# Designing a nanobody against an acyl-CoA-binding protein

The target is an acyl-CoA-binding protein from a Deltaproteobacteria bacterium.

Target sequence: MVLNDDFKSAAERVTQLPKRPPNDILLQLYALFKQSTVGDVTGDRPGFADFEGRAKFDAWNKLQGKSADEAKQEYISLVEKLEQDAAG

Starting nanobody, numbered sequentially along the chain: QVQLQESGGGLVQTGGSLRLSCKASGRTSEIESMAWSRQAPGKQREFVASILLALGITYYSGSVKGRFTVSRDNAKETVYLQMNDLKPEDSAVYYCAASDSIYYLHDLKEYKYWGRGTQVTVSS

Structure prediction before any mutation:
């Protein structure tokens, strides 16, 4: 229960970062979020012309097998690192 | 492709309430967030409220905070906007929007899919 509250809090806070993170960091945050909330990616990789959809799928697919709790902890840690970098 | 259909608009007296609904259909598994915007004649479309569907995290514009509530029913693929204490300045066409983004949920540029709108008119 504390982990789920911390995860929700991190998801709220990441939208308030003073600078938009680089796209590769946004993909990592997305993948960890999906692994945390849905689990392993399912379905087919998006079509070739859907570049954003393919990048999201590929990032999420790299986390296959990671438990929801592990993904939540990694999501929280990444958000905290981004907050620390913004403060420093 | 995602289709969005708003309903529940109408005419209401100042101080009254309305509840809008937006049903998503089509390839809805790609939707991460949904939002409400509004546009009065001669004005630019403005953000009203949004919700991150997986976690139920909500955001509101300052002009509606405390009066409007966004909620979701993921099983029905529907979001709602409960509008209380309505004022004449709330009169507008209200549009439902959806995004595959989990960030910047108050920025209308993040929303890829848009409904056709439902008219809300608040009389004095």

All structures and outcomes here are computed predictions, and none has been checked by experiment.

## Trial 1: position 102

The change is I to T at position 102, where the binder's CDR3 rests against target F33. The variant ranks about level with the starting design, which remains the parent sequence.

T102 still meets F33, suggesting that a smaller branched side chain suffices. Binder Y104 gains a hydrogen bond to the backbone of target R20, while binder Y103 loses target V14 and L29.

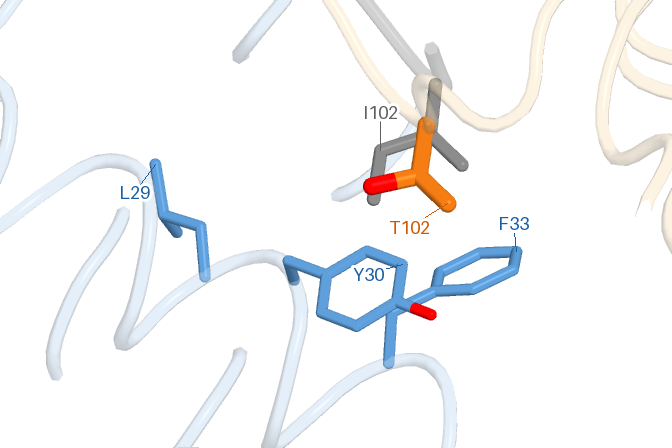
I to T at binder position 102, with the old side chain in gray, the new one in orange and target L29, Y30 and F33 in blue. In every panel, a dashed line is a polar contact in that particular model; only those that persist from model to model count as bonds in the text.

## Trial 2: positions 55 and 100

This trial combines L to M at position 55 with D to S at position 100. Binder L55, in CDR2, touches target F7 and F33, and D100 forms a salt bridge with target K56. The pair ranks lower.

M55 additionally reaches target K8 and T37, and S100 hydrogen-bonds to K56. The lost charge pair or methionine's greater flexibility may outweigh these gains.

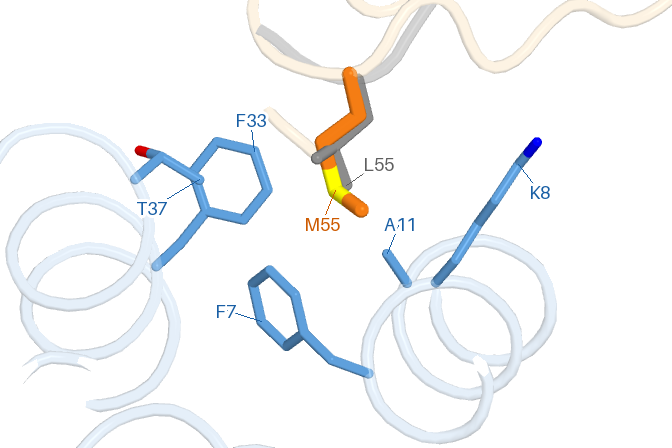
L to M at binder position 55, among target F7, K8, F33 and T37.

## Trial 3: positions 52 and 59

Both changes are in CDR2: L to H at position 52, which contacts target F33, and Y to F at position 59, which hydrogen-bonds to target T15. They are predicted to be severely damaging.

No reliable arrangement of the complex emerges. A polar histidine may suit the nonpolar F33 poorly, though the trial cannot separate the two changes.

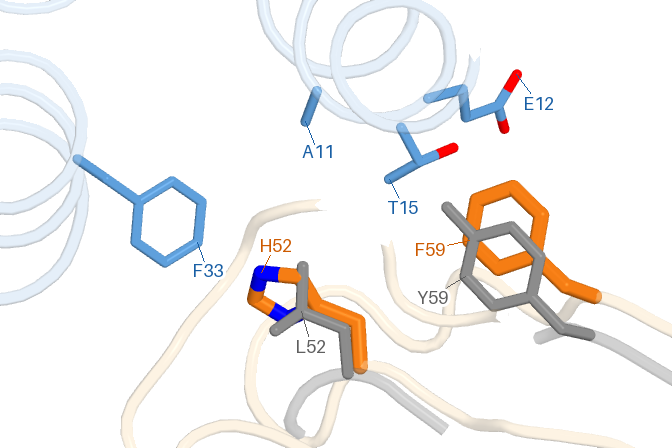
L to H at binder position 52 and Y to F at position 59, with target A11, E12, T15 and F33.

## Trial 4: position 104

Y to F at position 104 removes the hydroxyl from a CDR3 ring lying against target R20. The ranking hardly moves, and tyrosine stays.

F104 keeps that contact, so the ring seems to matter more than its hydroxyl. Elsewhere, binder Y59 parts from target T15.

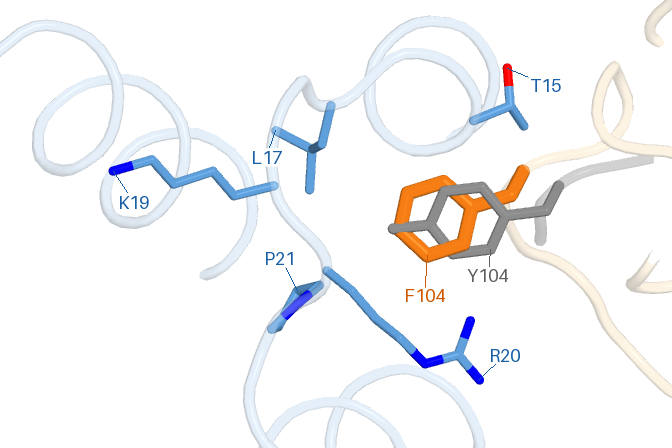
Y to F at binder position 104, near target T15, L17, R20 and P21.

## Trial 5: position 32

In CDR1, binder E32 lies against target K34 and forms a salt bridge with it. The change is E to W at position 32. This design ranks far worse.

Its position on the target cannot be modelled with confidence. Tryptophan removes the lysine's negative partner and adds considerable bulk, and either could be responsible.

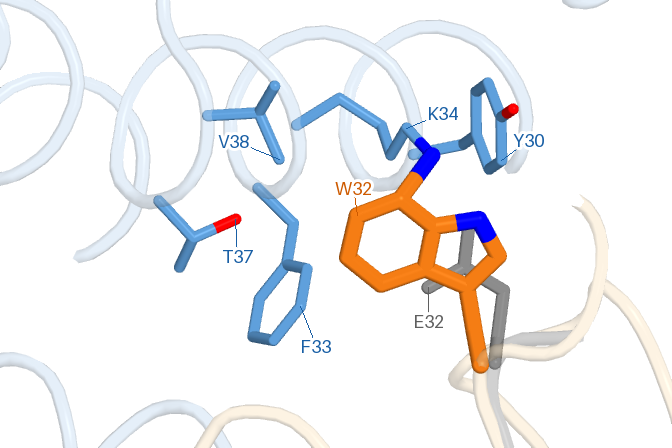
E to W at binder position 32, with target Y30, F33, K34 and T37.

## Trial 6: position 103

Y to I at position 103 alters a CDR3 residue touching target V14, L26 and L29. The variant is superior by the score and becomes the parent sequence.

I103 contacts V14 and L26, and a compact aliphatic side chain probably fits these nonpolar helix residues better than a large ring with a polar tip. Binder Y104 also gains contact with target L17, although hydrogen bonds from binder Y59 to target T15 and from binder D100 to target K56 disappear.

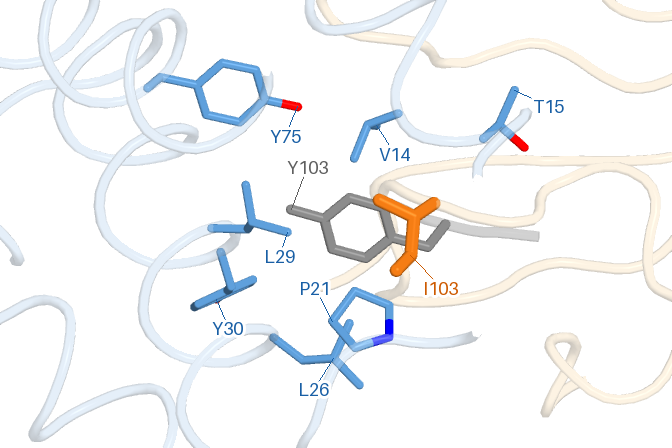
Y to I at binder position 103, among target V14, L26, L29 and Y30.

## Trial 7: positions 104 and 109

The changes are Y to G at position 104 and K to S at position 109. Binder Y104 now nestles against target T15, L17, R20 and P21 and hydrogen-bonds to the backbone of target L17 and K19. Binder K109 has no lasting partner on the target. The combination is computed to be unfavorable.

G104 only grazes T15, and S109 stays unengaged. Lost packing or a floppier CDR3 could explain the decline, but an indirect effect of S109 remains possible.

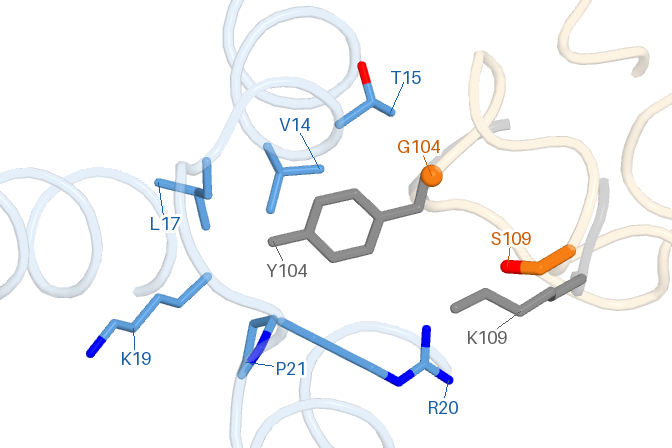
Y to G at binder position 104 and K to S at position 109, with target T15, L17, R20 and P21.

## Trial 8: positions 102 and 106

I to L at position 102 comes with H to L at position 106. In the parent sequence, I102 meets target F33 and H106 brushes target T15. The result is inferior by the score.

L102 touches target Y30 as well as F33, L106 makes no sustained contact, and binder A54 loses target T37. Leucine branches farther from the backbone than isoleucine or threonine and may shift the fit, though position 106 could also contribute.

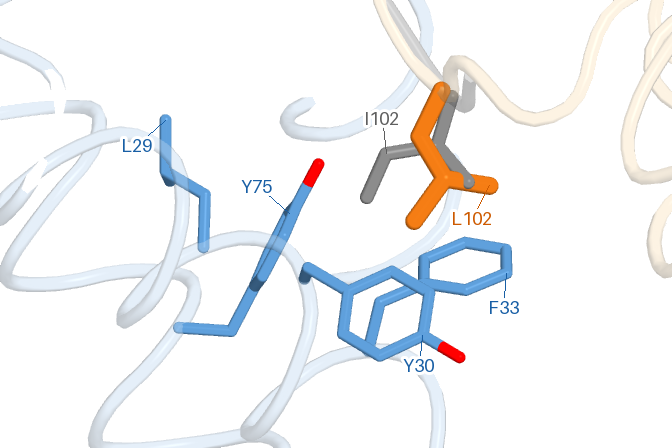
I to L at binder position 102, beside target L29, Y30 and F33.

## Trial 9: positions 59 and 104

Here Y to F at position 59, next to target T15, accompanies Y to K at position 104, which covers the target loop from L17 to P21. The pair is predicted to be tolerated, with no gain, and is not kept.

F59 contacts target E12 and T15, K104 only skims target T15, L17 and P18, and binder I103 picks up target R20. The contacts do not readily explain why losing the ring costs so little. Perhaps lysine restrains the backbone in a way glycine cannot, or F59 compensates.

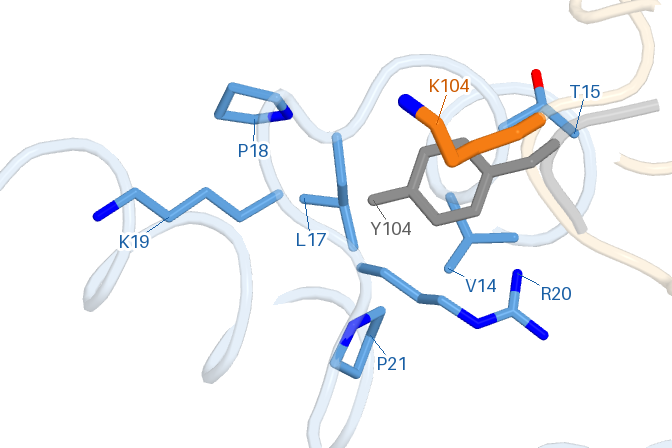
Y to K at binder position 104, near target T15, L17, P18 and R20.

## Trial 10: positions 55 and 100

The changes are L to F at position 55, against target F7 and F33, and D to K at position 100, which pairs with target K56 but also sits near target E52. The design ranks much lower.

The prediction yields no dependable binding geometry. Although lysine might complement E52, it would be expected to repel K56, and phenylalanine may crowd the space that leucine fills.

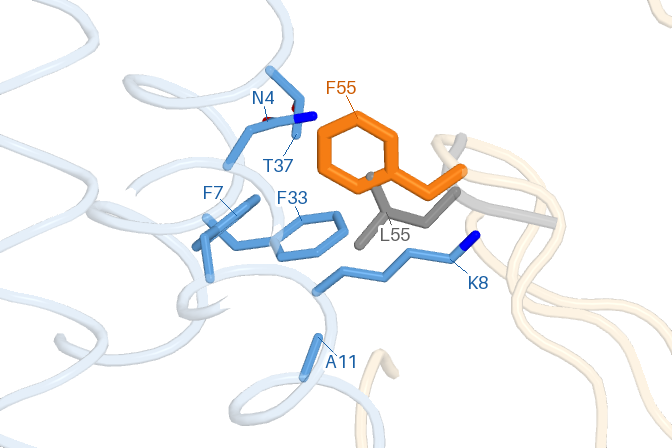
L to F at binder position 55, with target F7, K8, F33 and T37.

## Trial 11: positions 55 and 57

L to F at position 55 now joins I to L at position 57. Binder L55 meets target F7 and F33, while I57 lies along target K8, A11 and E12. This pairing is computed to be strongly unfavorable.

L57 keeps the same partners. F55 adds target K8, A11 and T37, but binder A54 loses T37. Both designs containing F55 fall steeply, suggesting that the ring is too bulky, although it is never tried alone. Touching more residues need not mean fitting better.

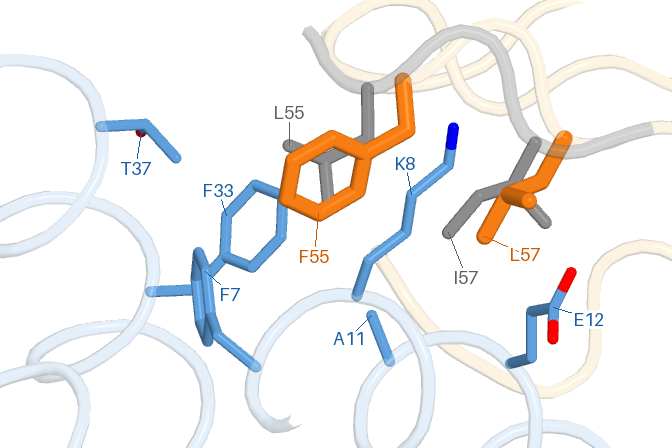
L to F at binder position 55 and I to L at position 57, with target F7, K8, A11, E12 and F33.

## Trial 12: position 104

Y to F at position 104 returns, this time beside binder I103, where the tyrosine hydrogen-bonds to the backbone of target L17 and K19. The variant is equivalent by the score, and the parent sequence stands.

F104 lacks those bonds but lies against target T15, L17, K19, R20 and P21, and binder Y59 regains its hydrogen bond to T15. The hydroxyl's bonds may do little more than repay the cost of removing it from water.

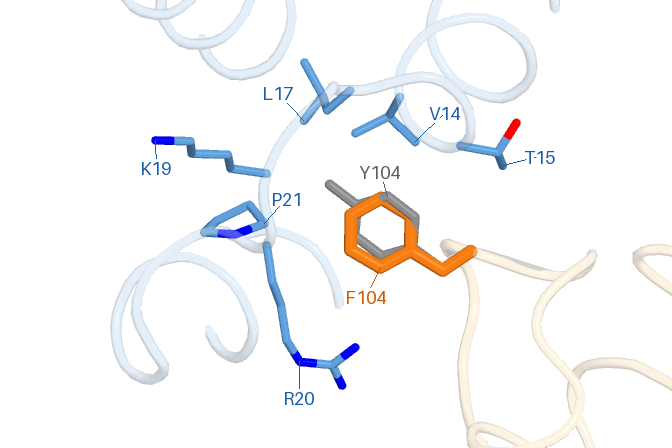
Y to F at binder position 104, with target T15, L17, K19, R20 and P21.

## Trial 13: positions 57 and 59

I to Y at position 57 and Y to W at position 59 enlarge two residues facing one target helix, the first at K8, A11 and E12 and the second at T15. The design is far inferior by the score.

Y57 retains only K8, while W59 touches E12 and T15. Losing isoleucine's close fit over the small A11 is a plausible cause, possibly compounded by tryptophan's size.

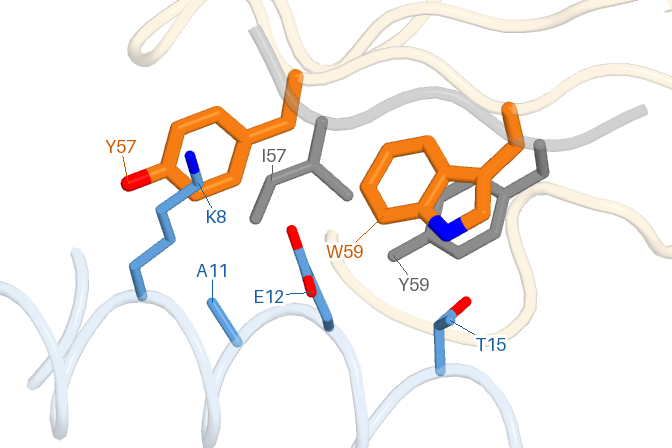
I to Y at binder position 57 and Y to W at position 59, with target K8, A11, E12 and T15.

## Trial 14: positions 59 and 106

Binder Y59 rests on target T15, which H106 only just reaches. The changes are Y to F at position 59 and H to F at position 106. Together they are computed to be neutral, and neither is carried forward.

Both phenylalanines contact T15, and F59 also meets target E12. Extra nonpolar surface around this threonine apparently adds little.

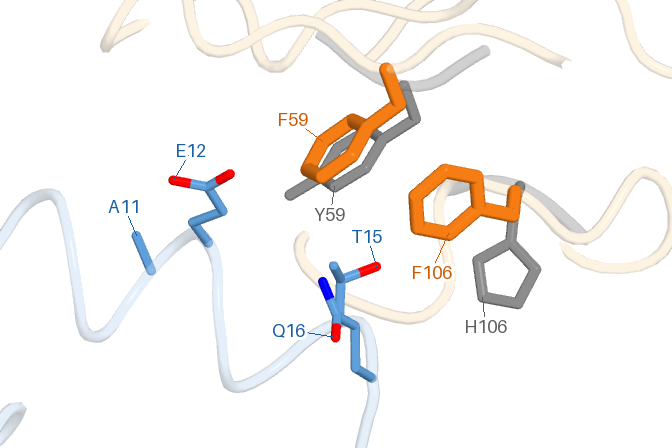
Y to F at binder position 59 and H to F at position 106, near target E12, T15 and Q16.

## Trial 15: positions 104 and 110

Y to G at position 104 is paired with E to Y at position 110. Both original residues engage target R20, the tyrosine through packing and the glutamate through a salt bridge. The changes are predicted to be highly damaging.

Only faint contacts remain, from G104 to target T15 and from Y110 to R20. The fall exceeds that in trial 7, which also has G104, hinting that the salt bridge matters.

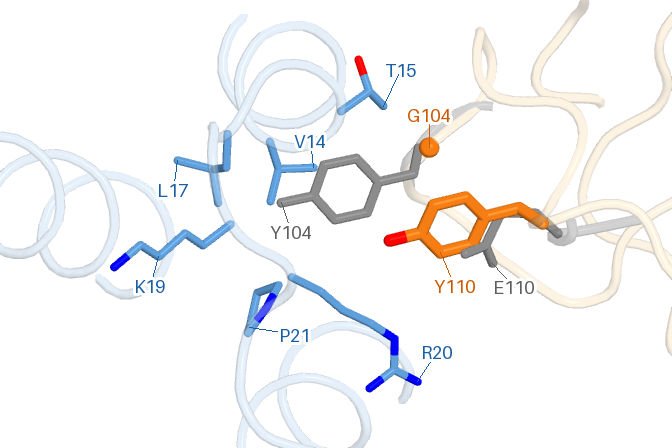
Y to G at binder position 104 and E to Y at position 110, with target T15, L17, R20 and P21.

## Trial 16: position 55

L to G at position 55 removes the side chain that meets target F7 and F33. The variant ranks worse.

G55 scarcely reaches target T37. Binder A54 also loses F33, and binder I57 loses target A11 and E12. New hydrogen bonds from binder E32 and Y59 evidently do not compensate, so leucine probably helps seat this whole stretch of CDR2.

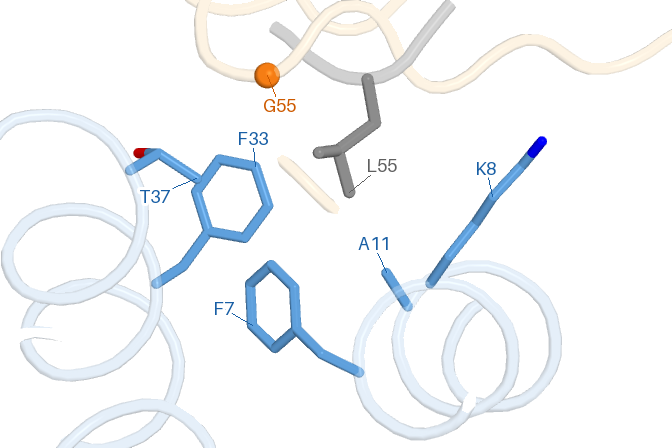
L to G at binder position 55, among target F7, A11, F33 and T37.

## Trial 17: positions 33 and 59

This trial makes S to A at position 33, a CDR1 site without persistent target contact, and Y to F at position 59, against target T15. The pair ranks higher, and both changes enter the parent sequence.

Binder A33 remains out of contact, F59 adds target E12, and binder D100 recovers its backbone hydrogen bond to target K56. Since F59 brings no gain in earlier combinations, alanine may be helping the binder's own loop structure, but neither change is isolated.

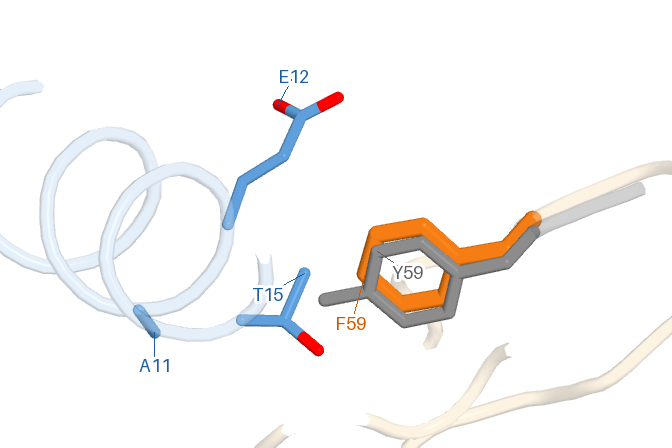
Y to F at binder position 59, beside target A11, E12 and T15.

## Trial 18: positions 102 and 106

The changes are I to T at position 102, now touching target L29 and F33, and H to N at position 106, in glancing contact with target T15. They are predicted to be advantageous, and both are kept.

T102 retains only F33, while N106 settles against T15. T102 alone is neutral in trial 1, which points toward a better fit for the small, polar asparagine. The parent sequence has changed since then, however, so the credit is uncertain.

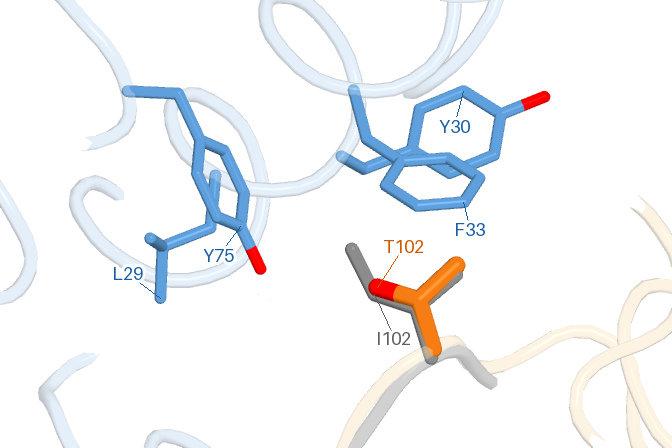
I to T at binder position 102, with target L29, Y30, F33 and Y75.

## What the target wants from a binder

The best design is that of trial 18, which carries A33, F59, T102, I103 and N106. It ranks far higher than the start, and its interface is predicted with confidence.

Final sequence: QVQLQESGGGLVQTGGSLRLSCKASGRTSEIEAMAWSRQAPGKQREFVASILLALGITFYSGSVKGRFTVSRDNAKETVYLQMNDLKPEDSAVYYCAASDSTIYLNDLKEYKYWGRGTQVTVSS

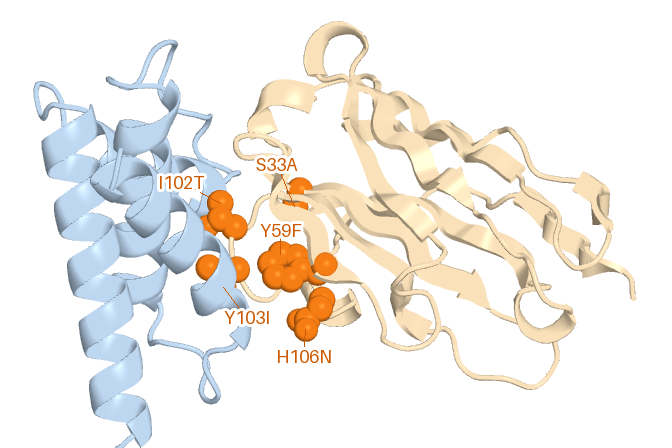
The whole final complex, with the target in pale blue, the binder in pale orange and side chains that differ from the start as orange spheres.

The predictions favor modestly sized, mostly nonpolar side chains against the target's helices. Binder L52, A54, L55 and T102 gather around target F33, binder I57 covers target A11, and binder I103 meets target V14 and L26. Isoleucine at 103 is the only change that improves the ranking in a trial of its own. Leucine fares best at 55, and either threonine or isoleucine suits 102.

Around this core, the predictions favor keeping acidic residues opposite the target's basic ones: binder E32 with target K34, D100 with K56, and E110 with R20. Every design that replaces one ranks lower, although only E32 is changed alone.

There is more latitude near target T15 and the following loop. Binder position 104 accepts tyrosine or phenylalanine, and even lysine alongside F59. Position 59 takes tyrosine or phenylalanine, and the best design has asparagine at 106.

The predictions disfavor glycine at 55 and tryptophan at 32. On the less direct evidence of paired changes, they also argue against glycine at 104, histidine at 52 and aromatic rings at 55 or 57.